# Binding a strand edge and a helix face on THEM4

The exposed edge of a β-strand poses a chemical problem: its backbone groups are already satisfied by water, so a binder must offer well-aligned hydrogen bonds in exchange while fitting the surface around them. On acyl-coenzyme A thioesterase THEM4 from an unclassified Desulfotomaculum, such an edge lies beside a helix bearing glycines, small polar residues and acids.

Target sequence: MEDRRNNLCIACSSSNPNGFHVEFKLQDNVCRAYFTAGENHQGRNGLMHGGLISTLLDEAMGQLLWSQNKIAVTAEMKISFSLPVSIGEKLLIEARETDSSRRLCKLSAAITLPDEKQAVTAEGKFLPAKLQ

Starting minibinder, 76 residues: DDDEREPDPADATLYIRLRRDGDLLVFDMRMTYRRRGRRETVTYSEAVPVAGDLYAFLAESRGNLLALLLAFASFF

Folding the sequences together gives this model.
């Protein structure tokens, strides 16, 4: 039985008509998905748009927190672009928790190219919140 | 693109901080990139009102974050 609540995630929600329709799977405390960018995700010169890359990484980290029943607000994010990401490449997107305290959750995420090089990495700090 | 080199998409760092300032949610963005062999930094900030309960706050912060990330194209 599966009940997905109001999901505002642009990358994975079927309720968002412009979403990526990416299915994240949680296994062994790693949130993982594959994604191949099409021409409608292009920024310039056959490259995937940097903002969309950043959105995927943010969503991967958020999905990991959600799977842990944590509602949290992104407080900081650092995204490092090391290699170009071309349209048509099958990307591996992964997120994991790197440190967690009572006041702050630290996560990391990466996009890995088919040749196993990490093209883009992210580090995020999230503040826990309560639904009221 | 014949007059000015675009930033190198494979040598850039985007830093984003979200903070609350009273009734405002503030997005601070800094991008450091390489252009013509030199490192350059641009900053951007935007503030929006926070309305209502925590769920509305989270929905607004995610929407505004996504809008900022999509505007990122101006640097690539």
């Amino acid at each position: 039985m599966e009940d997905r609540r109001n999901n505002l995630c642009i990358a994975c929600s079927s309720s968002n008509p412009n979403g990526f329709h990416v299915e994240f799977k949680l296994q062994d405390n790693v949130c993982r998905a594959y994604f191949t960018a099409g021409e409608n995700h292009q920024g310039r010169n056959g490259l995937m748009h940097g903002g969309l890359i950043s959105t995927l990484l943010d969503e991967a980290m958020g999905q990991l927190l959600w799977s842990q029943n944590k509602i949290a607000v992104t407080a900081e994010m650092k995204i490092s672009f090391s290699l170009p990401v071309s349209i048509g490449e099958k990307l591996l997107i992964e997120a994991r928790e790197t440190d967690s305290s009572r006041r702050l959750c630290k996560l990391s995420a990466a996009i890995t190219l088919p040749d196993e090089k990490q093209a883009v990495t992210a580090e995020g700090k999230f503040l826990p919140a309560k639904l009221q | 693109d014949d007059d000015e080199r675009e930033p190198d998409p494979a040598d850039a760092t985007l830093y984003i901080r979200l903070r609350r300032d009273g009734d405002l949610l503030v997005f601070d963005m800094r991008m450091t990139y390489r252009r013509r062999g030199r490192r350059e930094t641009v900053t951007y900030s935007e503030a929006v009102p926070v309305a209502g309960d925590l769920y509305a706050f989270l929905a607004e912060s995610r929407g505004n974050l996504l809008a900022l990330l999509l505007a990122f194209a101006s640097f690539f």

All structures and binding outcomes here are computed rather than measured. The binder pairs its first strand with the target's edge and lays its helix against the target's helix. Each variant is built on the best design so far, the current lead, which changes only when bettered. Residues belong to the binder unless marked as the target's.

## The amino-terminal loop, strand and helix

The first variant combines Pro9 to Ser with Leu65 to Ile. Pro9, in the loop, rests against target Arg44 and Leu47, while helical Leu65 grazes target Asp58 and Thr74. The pair is predicted to make the binder less potent. Ser9 only brushes target Phe81 and Ser82, Ile65 has no lasting contact, and the binder shifts. Losing proline's rigidity may contribute, as may putting a β-branched residue in a helix.

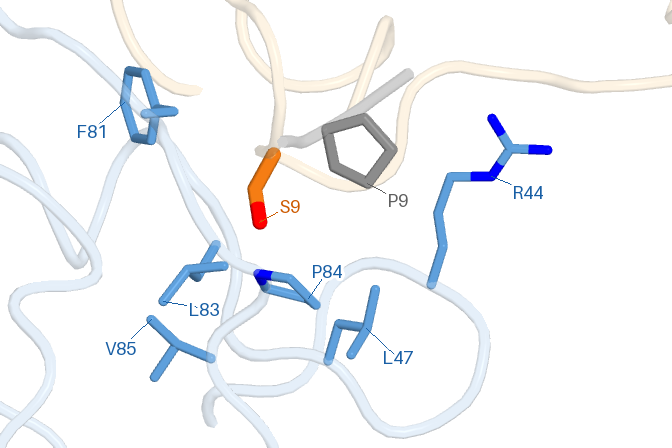
Pro9 to Ser, with the old side chain gray, the new one orange, and target Arg44, Leu47, Phe81 and their neighbors blue. Each close-up shows one of several predicted models, with close polar atoms joined by dashes; the text counts only contacts that most of the models share.

Next come Leu14 to Gln, Leu18 to Ile and Leu58 to Phe. Strand residues Leu14 and Leu18 pair with the backbones of target Ile79 and Ala75, Leu14 also nestling against Ile79, while helical Leu58 meets target Ile71 and Val73. The predicted result is a large setback. No reliable complex emerges, so contacts cannot identify the cause.

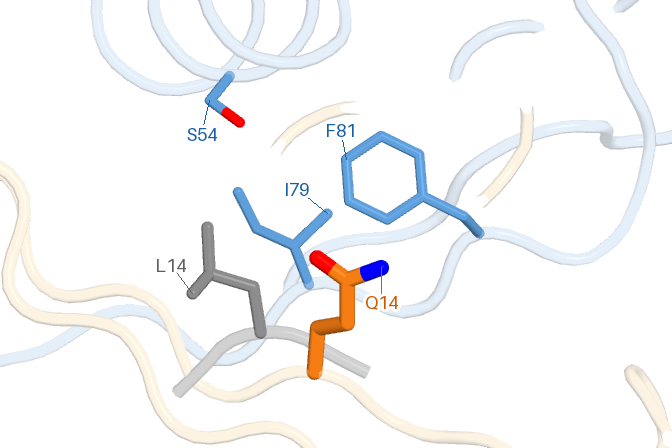
Leu14 to Gln, with target Ser54, Ile79 and Phe81.

Asp53 to Tyr changes a loop residue with no regular target partner, and Leu65 to Phe enlarges a marginal helix contact. The current lead is expected to remain the better binder. Neither new ring engages the target, yet the binder moves and Pro7 loses its hydrogen bond to target Arg44, suggesting an indirect effect.

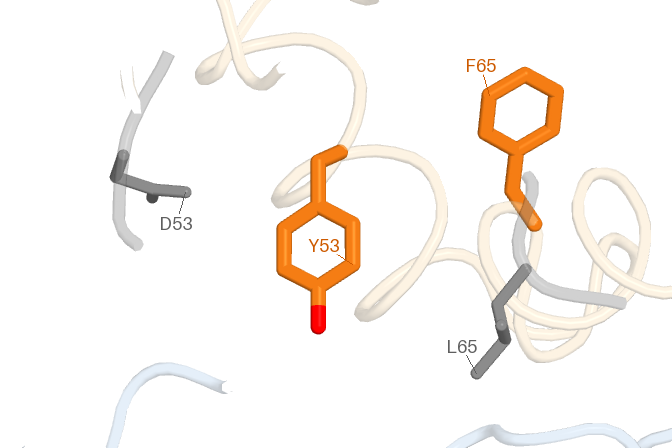
Leu65 to Phe and Asp53 to Tyr, with the old binder overlaid on the new pose.

Leu14 to Ala trims the side chain against target Ile79, Arg17 to Glu reverses a charge near target Glu76, and Phe72 to Tyr alters a helix ring lying on target Gly51. Together they seem to diminish predicted affinity. The binder's placement becomes uncertain, so lost hydrophobic burial and repulsion between acids are only possible explanations.

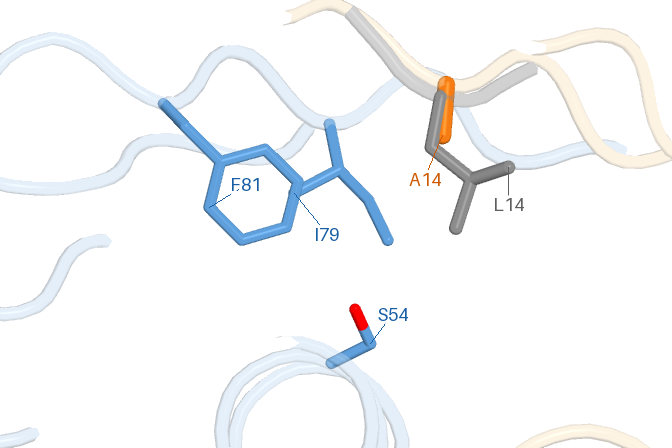
Leu14 to Ala, with target Ser54, Ile79 and Phe81.

Another variant joins Ile16 to Arg, Asp53 to Lys and Phe72 to Trp. Ile16 pairs with the backbone of target Met77, Asp53 is unengaged, and Phe72 covers target Gly51. The model makes this binder far less potent and finds no dependable arrangement. A charge at the strand junction or a larger ring could be hard to accommodate, but neither is tested alone.

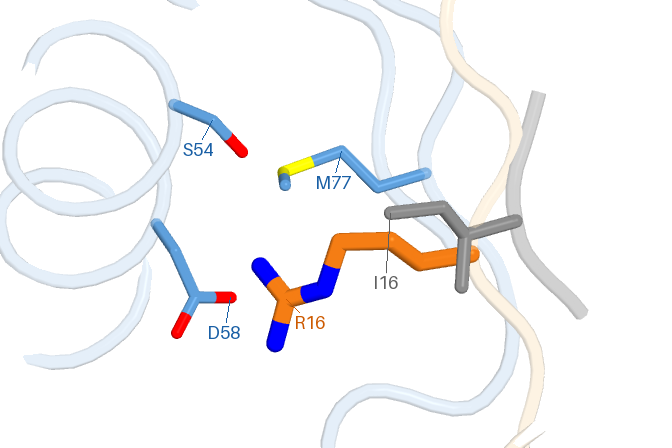
Ile16 to Arg, with target Ser54, Asp58 and Met77.

Arg17 to Gln accompanies two helix replacements, Phe57 to Tyr and Arg62 to Gly. Arg17 skims target Ala75 and Glu76, Phe57 leans on target Val73, and Arg62 forms salt bridges with target Asp58 and Glu59. In sum, the prediction is a setback. Gln17 keeps its light contacts, but Tyr57 and Gly62 disengage as the binder shifts. The lost charge pairing is one plausible cause.

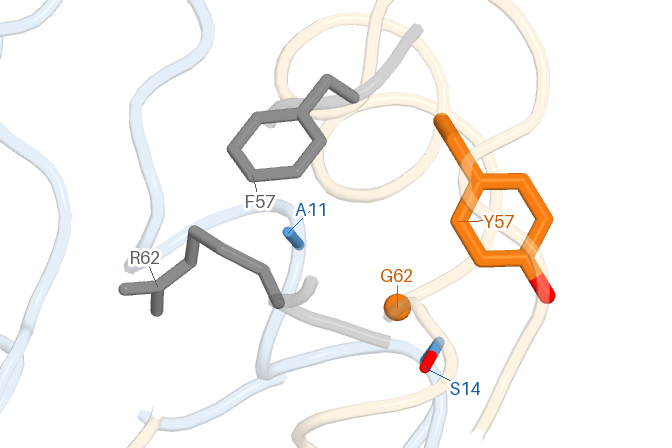
Arg62 to Gly and Phe57 to Tyr, with the old binder overlaid on the new pose and target Ala11 and Ser14 drawn.

## Around target Arg44, Thr74 and Gly51

Glu6 to Tyr is a lone replacement of a loop residue lying against target Arg44. With it, the current lead is expected to be outperformed. Tyr6 meets the same arginine, and an aromatic face may suit the flat guanidinium group, although the contacts do not establish why. Tyr6 is carried forward.

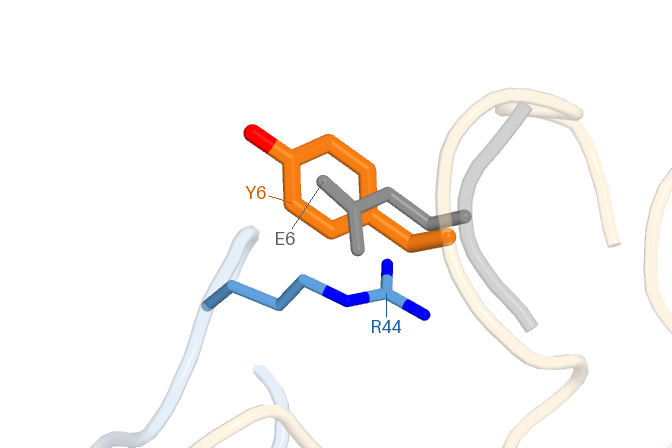
Glu6 to Tyr, with target Arg44.

Leu18 to Gln comes with Ser74 to Ala. Leu18 bonds through its backbone to target Ala75, and Ser74 grazes target His49. The pair seems to enhance predicted affinity. Gln18 retains the pairing and adds a hydrogen bond to the backbone of target Thr74. Ala74 has no regular partner, but Phe72 settles against target Gly50, Gly51 and Phe81. The extra bond or alanine's preference for helices could be responsible, and both replacements are kept.

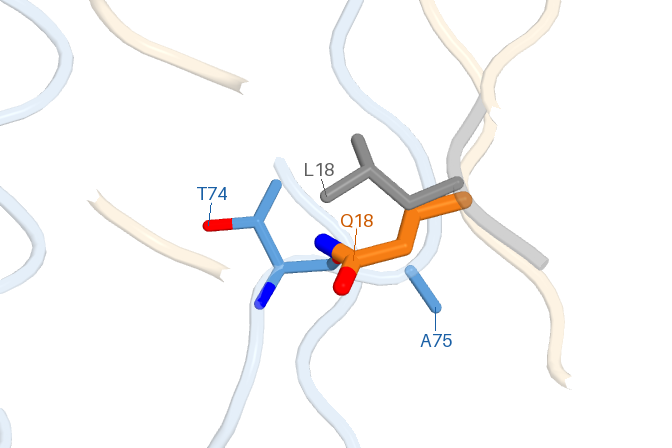
Leu18 to Gln, with target Thr74 and Ala75.

Ala73 to Val enlarges a helix residue that touches target His49. The modelled binder is about equally potent. Val73 reaches target Gly50 and Gly51 while Phe72 leaves them, which suggests an even trade. Ala73 stays.

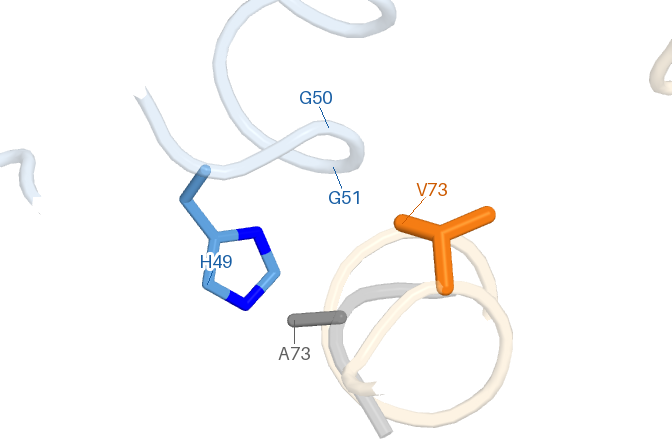
Ala73 to Val, with target His49, Gly50 and Gly51.

## The strand edge and the neighboring helix

Ala10 to Gln and Ala12 to Ser, where loop becomes strand, are tried with Leu58 to Lys. The old residues touch target Leu83, Phe81 and Ile71, respectively. The computed verdict is a setback. Gln10 moves to target Ser82 and Pro84, Ser12 preserves alanine's contacts, and Lys58 meets target Val73. Placing a charge beside this nonpolar patch may be costly, though its effect is not isolated.

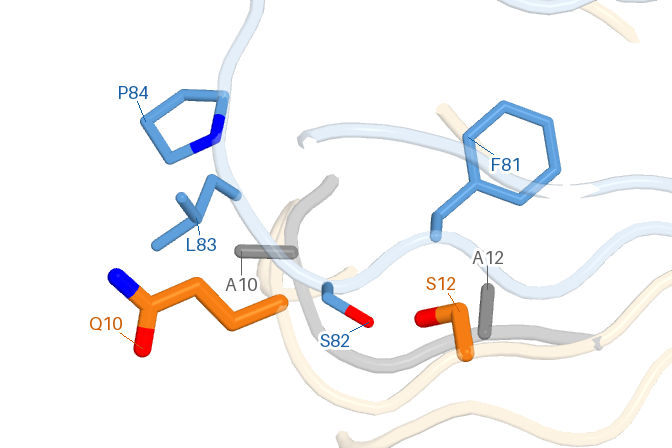
Ala10 to Gln and Ala12 to Ser, with target Phe81 through Pro84.

Ala10 to Gly and Ala12 to Gly remove the methyl groups beside target Leu83 and Phe81. The current lead is predicted to be roughly matched, and so remains. Gly10 makes only glancing contacts, while Gly12 keeps the backbone bond to target Phe81. Here the backbone probably matters more than the methyl groups.

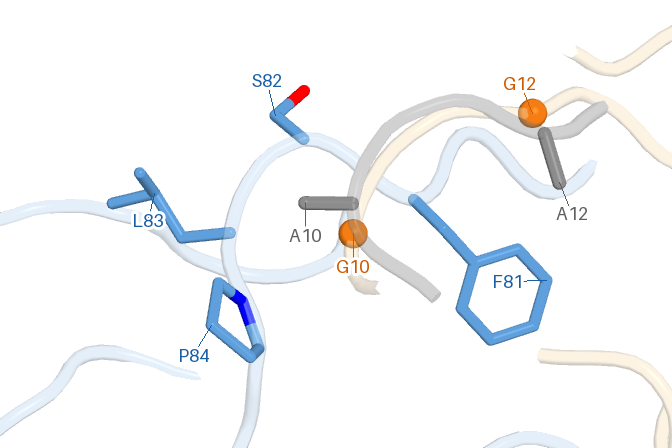
Ala10 to Gly and Ala12 to Gly, with target Phe81 through Pro84.

In the helix, Tyr55 to Leu changes an unengaged residue, and Ala73 to Thr changes the one against target His49. Modelled affinity seems essentially intact, and neither is adopted. Thr73 touches target Gly50 and bonds to the backbone of target Gly51, but Phe72 again loses contacts, perhaps cancelling the gain.

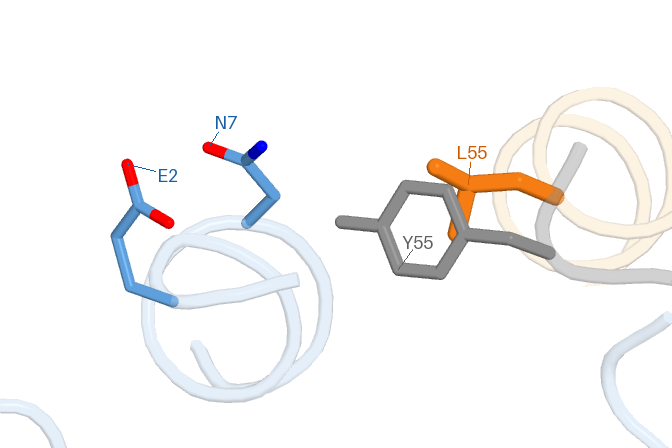
Tyr55 to Leu, with target Glu2 and Asn7.

Asp3 to Glu, Ile16 to Val and Tyr55 to His follow. In the current lead, loop residue Asp3 forms a salt bridge with target Arg44, Ile16 pairs with target Met77, and Tyr55 has no partner. Predicted potency is about equal, so the lead stands. The salt bridge disappears and His55 stays unengaged, while Val16 keeps its backbone bond and rests against target Met77. Valine, nonpolar and suited to strands, plausibly does isoleucine's job.

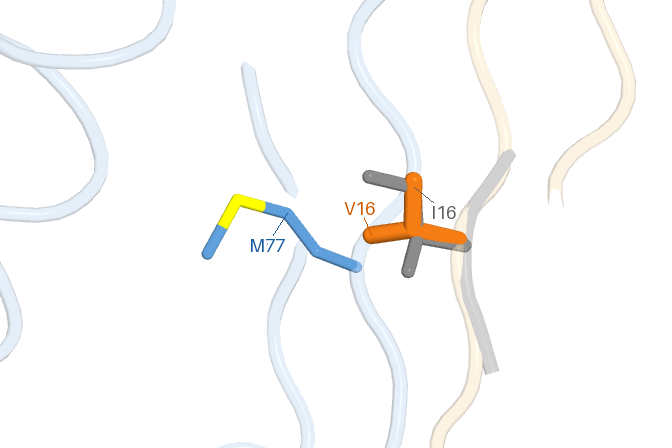
Ile16 to Val, with target Met77.

Ala10 to Gly, Tyr55 to Ala and Ala73 to Gly all shrink side chains. The two alanines touch target Leu83 and His49, respectively, and Tyr55 lacks a lasting contact. The prediction amounts to an improvement. Gly73 forms a backbone-to-backbone hydrogen bond with target Gly51, whereas Gly10 only skims the target and Ala55 remains free. Closer approach of the helix is a likely reason, and all three are carried forward.

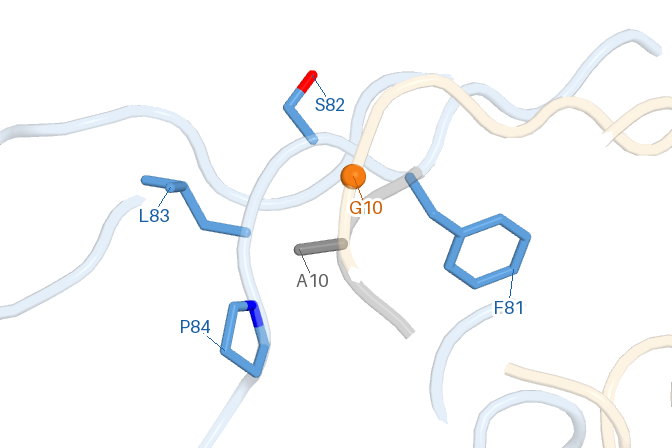
Ala10 to Gly, with target Phe81 through Pro84.

## The helix tip and its surroundings

Pro9 to Asp, Gln18 to Arg and Phe76 to Tyr come together. Pro9 now grazes target Arg44 and Pro84, Gln18 bonds to target Thr74 and Ala75, and terminal Phe76 lies on target Phe81. The current lead is expected to be much the better binder. Yet Asp9 gains a salt bridge to target Arg44, Arg18 preserves the hydrogen bonds, and Tyr76 still meets target Phe81. Some contacts vanish elsewhere, including Leu69 with target Asp58, but they do not readily explain so large a drop.

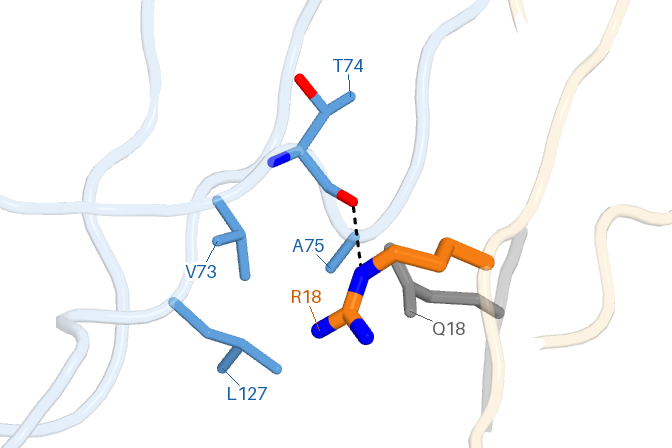
Gln18 to Arg, with target Val73, Thr74, Ala75 and Leu127.

Gly73 to Ala restores a methyl group to the residue bonded to target Gly51. This seems to diminish computed affinity. Ala73 touches target Gly50, and the backbone bond is gone. Because the replacement stands alone, it supports a role for glycine itself, probably in letting the two backbones approach.

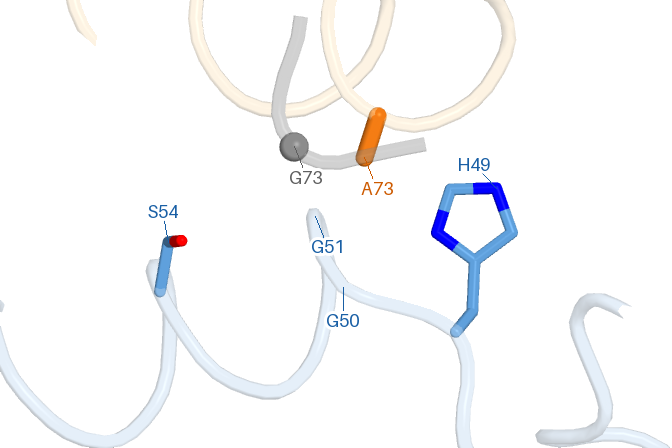
Gly73 to Ala, with target His49, Gly50, Gly51 and Ser54.

Ala47 to Val alters a third-strand residue with no regular target contact. The binder is predicted to be about as potent as before. Val47 is likewise outside the interface, which probably explains the indifference, and it is not kept.

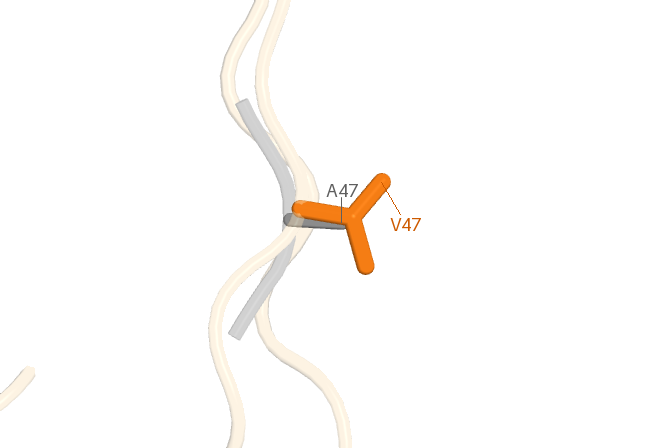
Ala47 to Val, with no target residue close enough to draw.

Leu69 to Met is paired with Phe76 to Tyr. Helical Leu69 sits against target Ser54 and Asp58, and Phe76 against target Phe81. The modelled outcome is a setback. Both new residues keep those partners, and Tyr76 adds contact with target Gly50 and a backbone hydrogen bond to target Arg44. However, Gly73 loses its bond to target Gly51 and Arg62 its bridge to target Glu59, losses that may outweigh the additions.

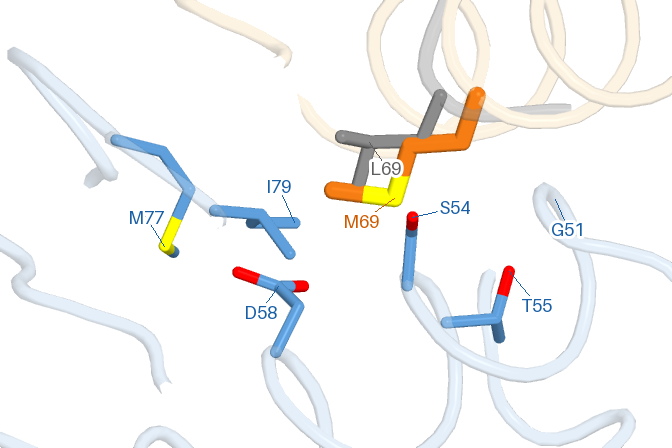
Leu69 to Met, with nearby target residues including Ser54, Thr55 and Asp58.

## What this target wants

The best design carries Glu6 to Tyr, Ala10 to Gly, Leu18 to Gln, Tyr55 to Ala, Ala73 to Gly and Ser74 to Ala. It is predicted to bind far better than the start, with a confidently modelled interface.

Final sequence: DDDERYPDPGDATLYIRQRRDGDLLVFDMRMTYRRRGRRETVTYSEAVPVAGDLAAFLAESRGNLLALLLAFGAFF

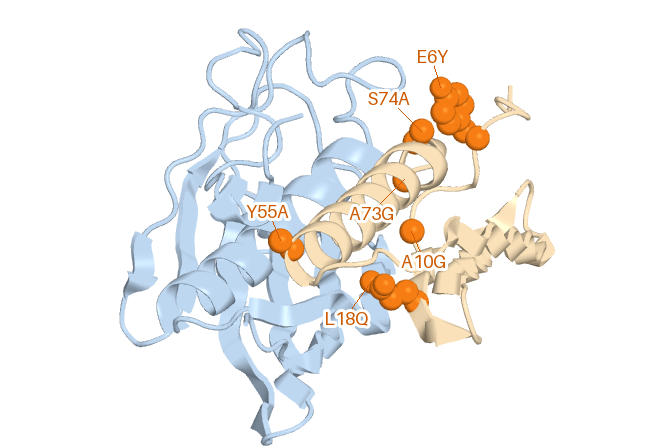
The final complex, with the target pale blue, the binder pale orange, and side chains that differ from the start as orange spheres.

The predictions favor a binder whose residues 11 to 18 pair along the target's edge from Phe81 to Ala75. They suggest keeping Leu14, a branched nonpolar residue at 16, and Gln18 to reach the backbone of target Thr74. Along the helix, the favored design sets nonpolar Phe57 and Leu58 against target Val73 and Ile71, Arg62 against target Asp58 and Glu59, and leucines along the target's helix face. The best-isolated preferences are tyrosine at 6, beside target Arg44, and glycine at 73, against target Gly51.

The predictions disfavor variants with a polar or shortened residue at 14, a charge at 16 or 58, tyrosine at 76, or the loss of Pro9, Leu65, Phe72 or Arg62. Each of those replacements comes with others, so they are reasons for caution rather than individually established effects.